# Nanobody substitutions at the surface of a Methanosphaera flavodoxin domain-containing protein

Target sequence: MNIEIRYYTKSGHTQKLAKAIAEELNITAKTIDKPLEKDVDILFLGSSIYGNSIDPAITKFFNNINVNIGLIVNFSTAGSIESTYEQVKELAQLYNIPISSKEFHCPGEFVGMNTGRPNNNDIENIKKFTHNFI

Starting nanobody (VHH) sequence: QVQLVESGGGLVQPGGSLRLSCAASGFTFSKYLMTWVRQAPGKGPEWIATITPGGETAYADSTKGRFTISRDNAKNTLYLQMTSLKPEDTALYYCARVGERYLSPGGLAYRGPGTQVTVSS

Co-folded model of the target and the binder:
């Protein structure tokens, strides 16, 4: 089974989650600017919201996909409680790519809020979440 | 050597139900994501549902709540339970091993020939 991790991070918080998934699966996480070069069974796709929109880098990533993706599994951090899921789902649907309704979301430290998040408990939780898909 | 063979299609009235099966051989079925795709005449392939080796599922919005994907790893069989069928569900339904070109019209190797579902009065 070919599993890939791609993430966009502005402040490093989504990277913490991506690295936790990578450690649990014993694979490498890559930033969103690295293309997928062969078919993927499961893509763990990470992004963040610290306003009202996901970064255009995510949209560009979808626009450049030229391989088959079996399932997208979303993960995200945000300054508020809102995850990136609905926006990523809209993109996946536009490109006819399967996406899981189960996603991982946790707070990320932002302007005096969510201090220290993601923390060690968040890391353990995403590792447990990751096992649902293997 | 990889073989996928769909069955269970047929003619059904609107509101009816069908259960599709996909018999798999030639690979370790329990290790792969499996998917159902449909193709109506004159249209491109449409993803319906996907199931992981561990049983996690994902569904297209067009069929969510009406269709249920499942697998029996001991029998190497994939299922699609369809309920509340509508005329727009009329299509050739085929299963595929995920990671293959199952959404390409020219895709080969790791999908079945399909089973026809026709929903009509």
């Amino acid at each position: 089974m070919n599993i890939e991790i791609r993430y966009y991070t502005k402040s490093g918080h989504t990277q913490k989650l991506a690295k936790a998934i990578a450690e649990e699966l014993n694979i490498t996480a890559k930033t969103i600017d690295k293309p997928l070069e062969k078919d993927v069974d499961i893509l763990f796709l990470g992004s963040s919201i610290y306003g009202n929109s996901i970064d255009p880098a995510i949209t560009k990533f979808f626009n450049n996909i030229n391989v088959n993706i079996g399932l997208i599994v979303n993960f995200s951090t945000a300054g508020s409680i809102e995850s990136t899921y609905e926006q990523v789902k809209e993109l996946a649907q536009l490109y006819n790519i399967p996406i899981s309704s189960k996603e991982f979301h946790c707070p990320g430290e932002f302007v005096g809020m969510n201090t220290g998040r993601p923390n060690n408990n968040d890391i353990e939780n995403i590792k447990k979440f990751t096992h649902n898909f293997i | 050597q990889v073989q996928l063979v769909e069955s269970g299609g047929g003619l059904v009235q609107p509101g009816g139900s069908l259960r599709l099966s996909c018999a798999a051989s030639g690979f370790t079925f329990s290790k792969y994501l499996m998917t159902w795709v449909r193709q109506a005449p004159g249209k491109g392939p449409e993803w319906i549902a996907t199931i992981t080796p561990g049983g996690e599922t994902a569904y297209a919005d067009s069929t969510k709540g009406r269709f249920t994907i499942s697998r029996d790893n001991a029998k190497n069989t994939l299922y699609l339970q369809m309920t509340s069928l509508k005329p727009e569900d009329t299509a050739l339904y085929y299963c595929a091993r995920v990671g293959e070109r199952y959404l390409s019209p020219g895709g080969l190797a790791y999908r079945g020939p399909g089973t026809q579902v026709t929903v009509s009065s």

The target is a flavodoxin domain-containing protein from Methanosphaera, possibly a single domain of it. Residues are numbered sequentially along each chain, not by an antibody scheme. All structures and binding effects are computed from modelled interfaces, and none is measured.

In the starting complex, binder L33 in CDR1 rests on target D41 and I42. In CDR2, E56 forms a salt bridge with target K102 and lies against N132 and F133. In CDR3, V98 meets target G70, and E100 makes a backbone hydrogen bond to target N68. Framework residues P45, W47 and D61 engage target N96, P98 and the K89/Q93 pair, respectively. Each trial modifies the incumbent, the best design so far, and is compared with it.

## The CDR3 loop

In trial 1, G99S/R101K/Y102I reduces predicted binding. The original residues only graze the target, around D39, D41, N68–G70 and P98. The variant cannot be placed reliably, so its contacts offer no explanation, and the starting design is kept.

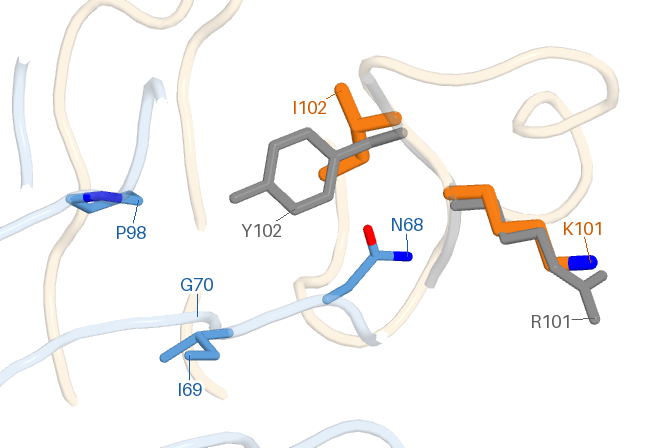
Y102I and R101K near target N68, I69, G70 and P98, with old side chains in gray, new ones in orange and target residues in blue. Here and below, any dashes link polar atoms that lie close in one sampled model; the description keeps to bonds found in a majority of the models.

Trial 2, R101G alone, is computed to be favorable and becomes the incumbent. The arginine brushes target N68, whereas the glycine brushes target D39. Such faint contacts do not explain the gain, although glycine may allow the loop a better backbone conformation.

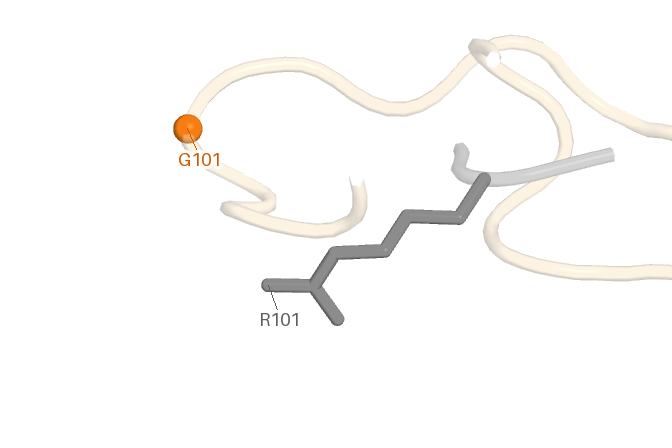
R101G, with the old binder superimposed on the new pose.

With V98L/Y102R in trial 3, predicted affinity increases, and both substitutions are carried forward. Position 98 shifts its packing from target G70 to D41. Where Y102 hardly reaches target D39, R102 lies along target E37, K38 and V67 and hydrogen bonds to N66, a polar setting that plausibly suits a long, positive side chain. In CDR2, T52 and G54 gain hydrogen bonds to the backbones of target F133 and I134, and P53 meets target M1, while binder D61 loses its salt bridge to target K89. Neither substitution can be credited alone.

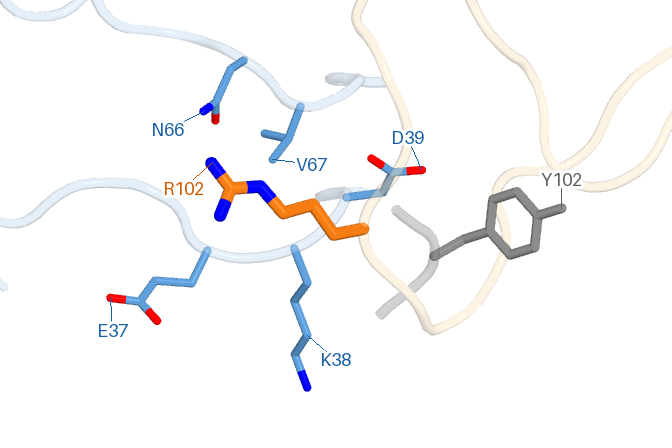
Y102R among target E37, K38, D39, N66 and V67, with the old binder overlaid on the new pose.

P105E, in trial 4, is predicted to bind more weakly and is dropped. Neither residue holds a steady contact with the target. The D61 salt bridge returns, but binder L103 loses its backbone hydrogen bond to target D39, suggesting that the proline helps shape the loop.

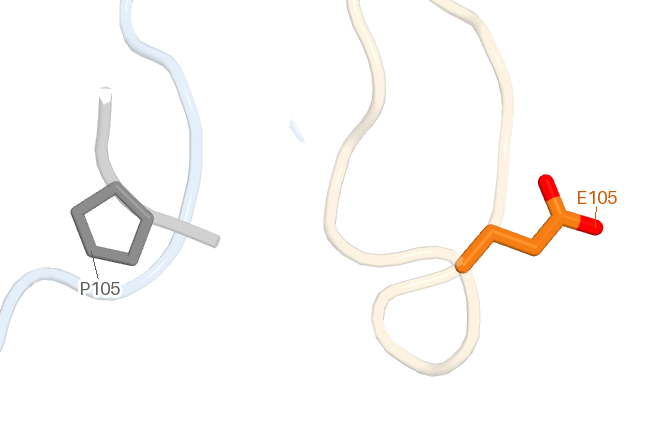
P105E, with the old binder aligned to the new pose.

## CDR1, CDR2 and the flanks of CDR3

Trial 5 combines L33F/P53S/E100R, and predicted binding is greatly reduced. In the incumbent, L33 contacts target G70, P53 contacts target M1, and E100 skims target K38. The variant has no dependable pose, so the loss cannot be traced to one substitution, and none is kept.

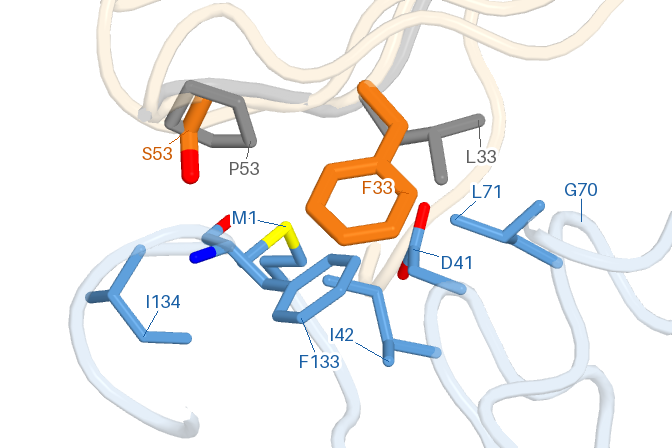
L33F and P53S near target M1, D41, I42, G70 and I134, with the variant placed on the earlier design's pose.

In trial 6, T52M is computed to be strongly unfavorable and is rejected. T52 sits against target I42 and F133 and hydrogen bonds to the F133 backbone, whereas methionine retains only the I42 contact. The framework gains polar contacts, but binder G54 loses its bond to target I134, and binder E56 and L98 lose packing against target N132 and D41. The longer side chain may push CDR2 away from the target's C-terminus.

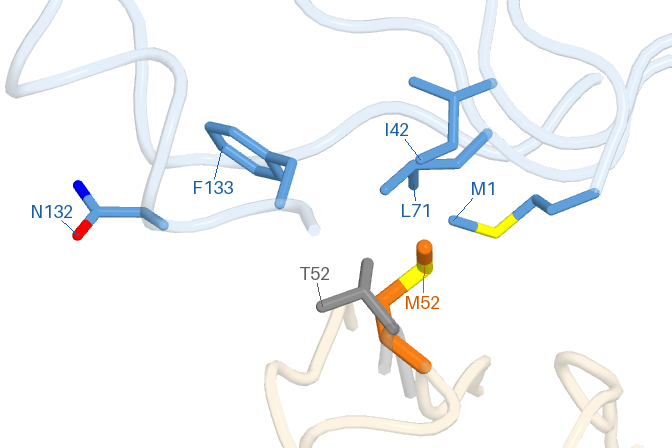
T52M beside target M1, I42, L71, N132 and F133.

G107S improves predicted binding in trial 7 and joins the incumbent. Both residues make a backbone hydrogen bond to target N68. New backbone bonds appear elsewhere, from binder L103 to target N68 and from binder G54 to target F133. Serine is less flexible than glycine and may act indirectly by steadying CDR3.

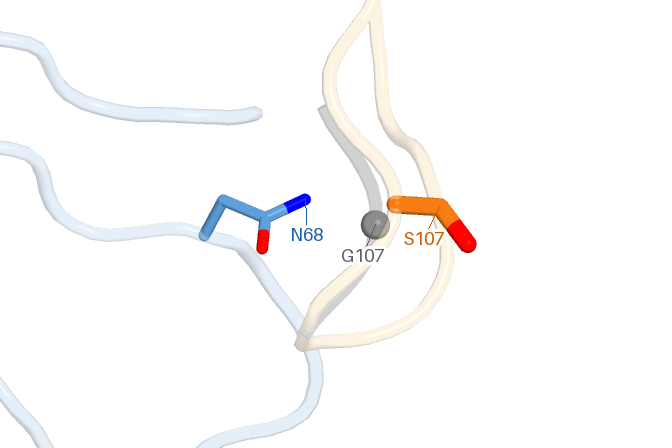
G107S next to target N68.

For K31Q/G55I/L98W in trial 8, predicted affinity decreases sharply, and the incumbent stands. Position 31 remains marginal at target M1, I55 gains packing and a backbone bond at target N132, and W98 extends from target D41 to N68 and G70. However, binder L33 leaves target G70, and the backbone bonds from G54 to target F133 and from G101 to target D39 disappear. The added bulk may make local contacts at the expense of the wider fit.

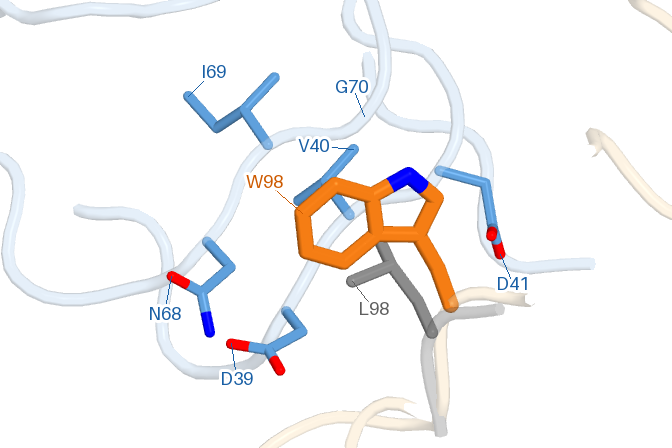
L98W with target D39–D41 and N68–G70.

Trial 9, T50V/A58G, leaves predicted binding essentially unchanged and is not adopted. T50 only grazes target G70 and P98, while V50 settles against the nonpolar target residues L71 and P98. Position 58 stays peripheral and loses a faint contact with target S100. The two effects could be small or could cancel.

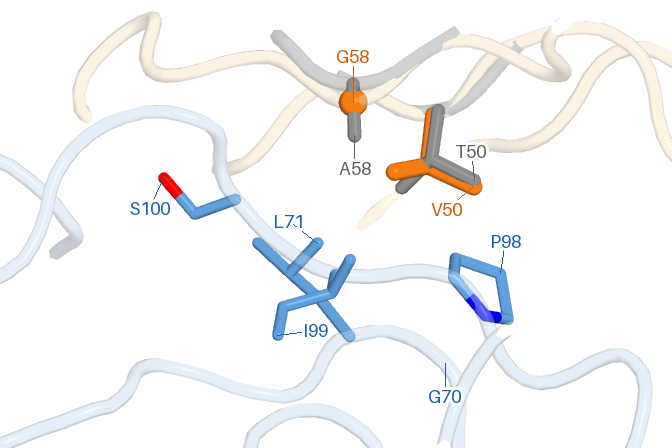
T50V and A58G near target G70, L71, P98, I99 and S100.

## Around the target's termini and adjoining loops

The L33I/R102F variant of trial 10 is predicted to bind far more weakly and is discarded. In the incumbent, L33 rests on target D41 and G70, and R102 contacts target E37 and V67, with a hydrogen bond to the E37 backbone. A phenylalanine side chain cannot donate that bond, but without a reliable pose for the variant the cause remains uncertain.

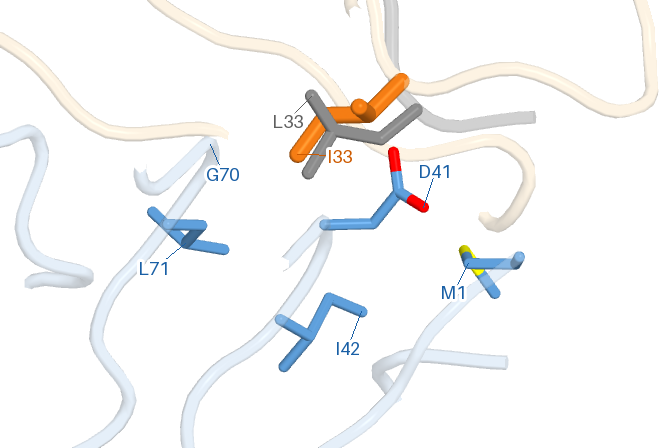
L33I with target M1, D41, I42, G70 and L71.

In trial 11, P105R greatly reduces predicted binding, so the proline stays. P105 now lies against target N66, whereas arginine finds no stable partner. Binder R102 loses target V67, and backbone bonds from L103 to target D39 and from G54 to target F133 are lost. Since replacements of either charge are unfavorable, loss of the rigid ring is a likelier cause than electrostatics.

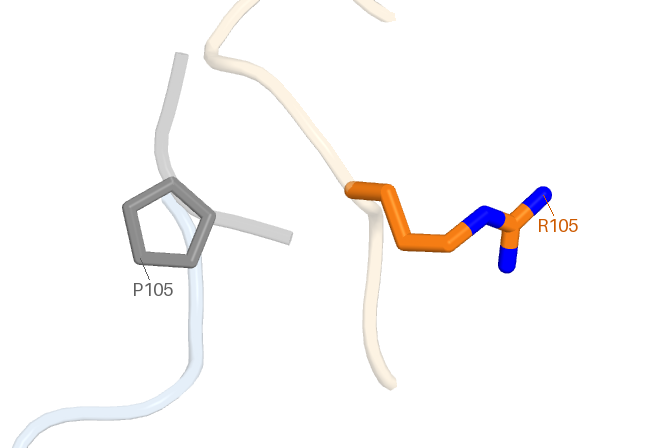
P105R, with the old binder superimposed on the new pose.

P53M in trial 12 is computed to be highly unfavorable and is not retained. Proline touches both ends of the target chain, M1 and I134, while methionine keeps only M1. In CDR3, G101 and L103 lose backbone bonds to target D39 and N68, respectively. The compact proline may therefore help seat the whole binder.

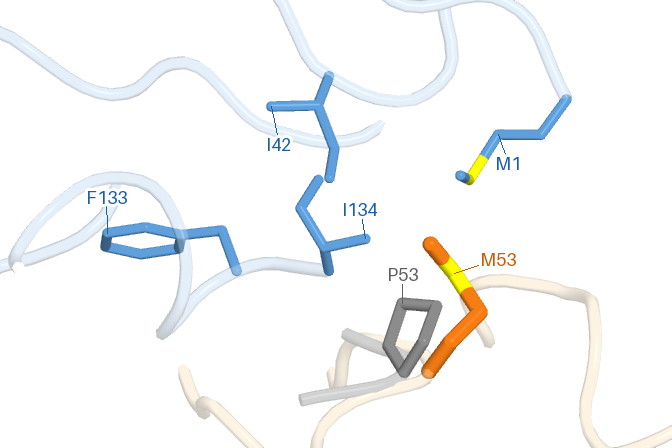
P53M beside target M1, I42, F133 and I134.

Trial 13 introduces T52M/A58I/G101N, and predicted affinity decreases steeply, leaving the incumbent in place. T52 and G101 hydrogen bond to the backbones of target F133 and D39, while A58 makes only glancing contacts. No trustworthy pose emerges for the variant. T52M is strongly unfavorable alone and could account for the result, but the other substitutions may contribute.

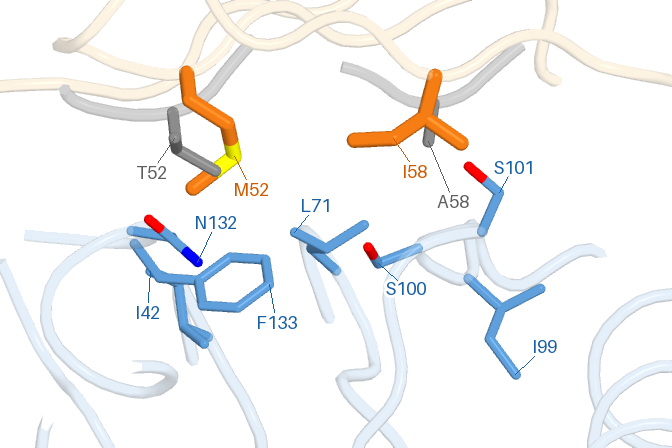
T52M and A58I near target I42, L71, I99, S100 and F133.

## The CDR2 and CDR3 contact surfaces

In trial 14, T50V/T52V/L103Y is predicted to bind more tightly and becomes the incumbent. V50 again meets target L71 and P98. V52 keeps the packing against target I42 and F133 without threonine's hydrogen bond. Y103 preserves the backbone bonds to target D39 and N68 and adds packing against D39. Framework P45 and W47 gain contacts around target N96 and I97, while G54 loses its bond to target F133.

The gain belongs to the three substitutions together. Still, the contrast between valine and methionine suggests that a small, branched shape matters more at position 52 than a hydroxyl group.

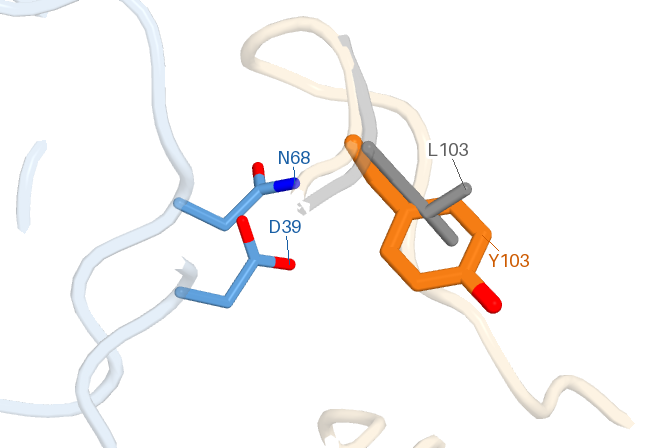
L103Y with target D39 and N68.

E100F/Y103L reduces predicted binding in trial 15 and is set aside. Position 100 trades a faint contact with target K38 for equally faint ones with N96 and P98. L103 lies against target N66 and V67, without the tyrosine's backbone bonds. G101 loses its bond to target D39, and R102 moves from target N66 and V67 to N63 and Y95. Leucine at 103 supports both backbone bonds in an earlier incumbent, so E100F may drive this rearrangement, though it is not tested alone.

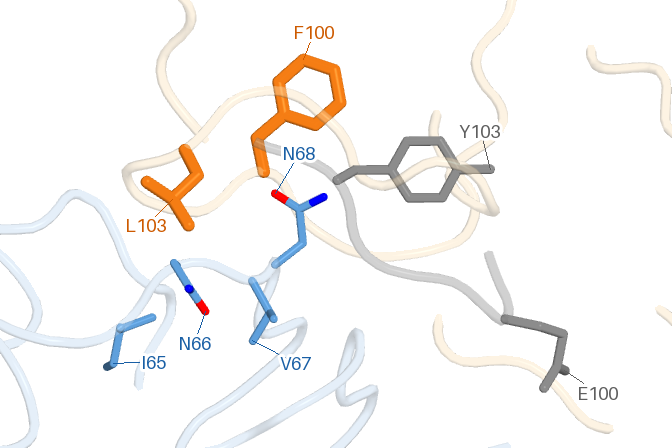
Y103L and E100F with target I65–N68, the old binder overlaid on the new pose.

Trial 16, Y32F/L98I/R102Y, is computed to be unfavorable, and the incumbent is kept. F32 loses a marginal contact with target M1, and I98 exchanges target D41 for D39 and G70 while retaining N68. Y102 has no steady partner, whereas R102 engages target N66 and V67. Binder Y103 also loses its backbone bond to target N68. Removal of the arginine is a plausible cause, but it is not isolated.

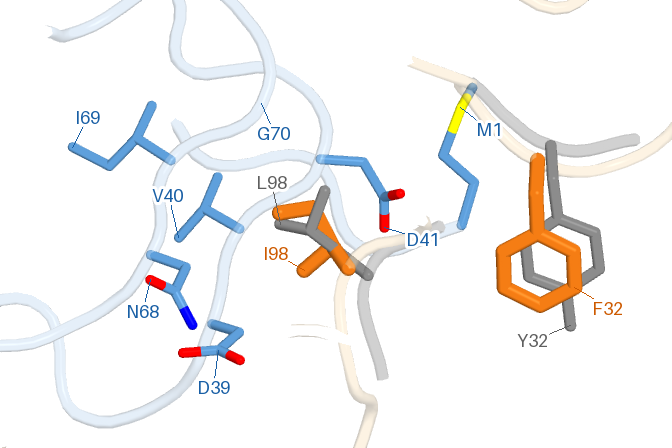
L98I and Y32F near target M1, D39–D41 and N68–G70.

## The complete interface

The best design overall comes from trial 14 and carries T50V/T52V/V98L/R101G/Y102R/L103Y/G107S. It is predicted to bind far more tightly than the starting nanobody, and its interface is modelled with confidence.

Final sequence: QVQLVESGGGLVQPGGSLRLSCAASGFTFSKYLMTWVRQAPGKGPEWIAVIVPGGETAYADSTKGRFTISRDNAKNTLYLQMTSLKPEDTALYYCARLGEGRYSPGSLAYRGPGTQVTVSS

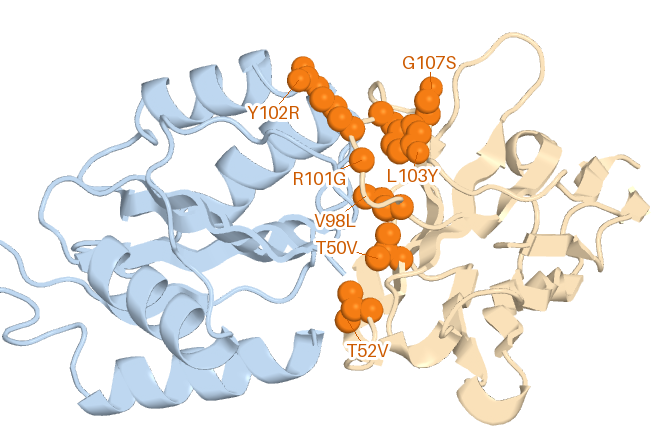
The whole final complex, with the target in pale blue, the binder in pale orange and side chains that differ from the start as orange spheres.

The predictions favor a CDR3 that presents its backbone to target D39 and N68. Binder G101 and Y103 bond to D39, and Y103, S104, G106 and S107 bond to N68. Single substitutions support glycine at 101, proline at 105 and serine at 107. Leucine at 98, arginine at 102 reaching target N66 and V67, and tyrosine at 103 are supported only in combinations.

In CDR2, the favored design uses compact nonpolar side chains: V50 against target L71 and P98, V52 against target I42 and F133, and P53 against target M1. Binder L33 and W47 supply further packing, and E56 and D61 pair with target K102 and K89.

The predictions argue against methionine at 52 or 53 and against replacing P105 with glutamate or arginine. Less directly, they disfavor aromatic residues in place of L98, E100 or R102. Added bulk is best avoided wherever it costs backbone hydrogen bonds to target D39, N68 or the C-terminus.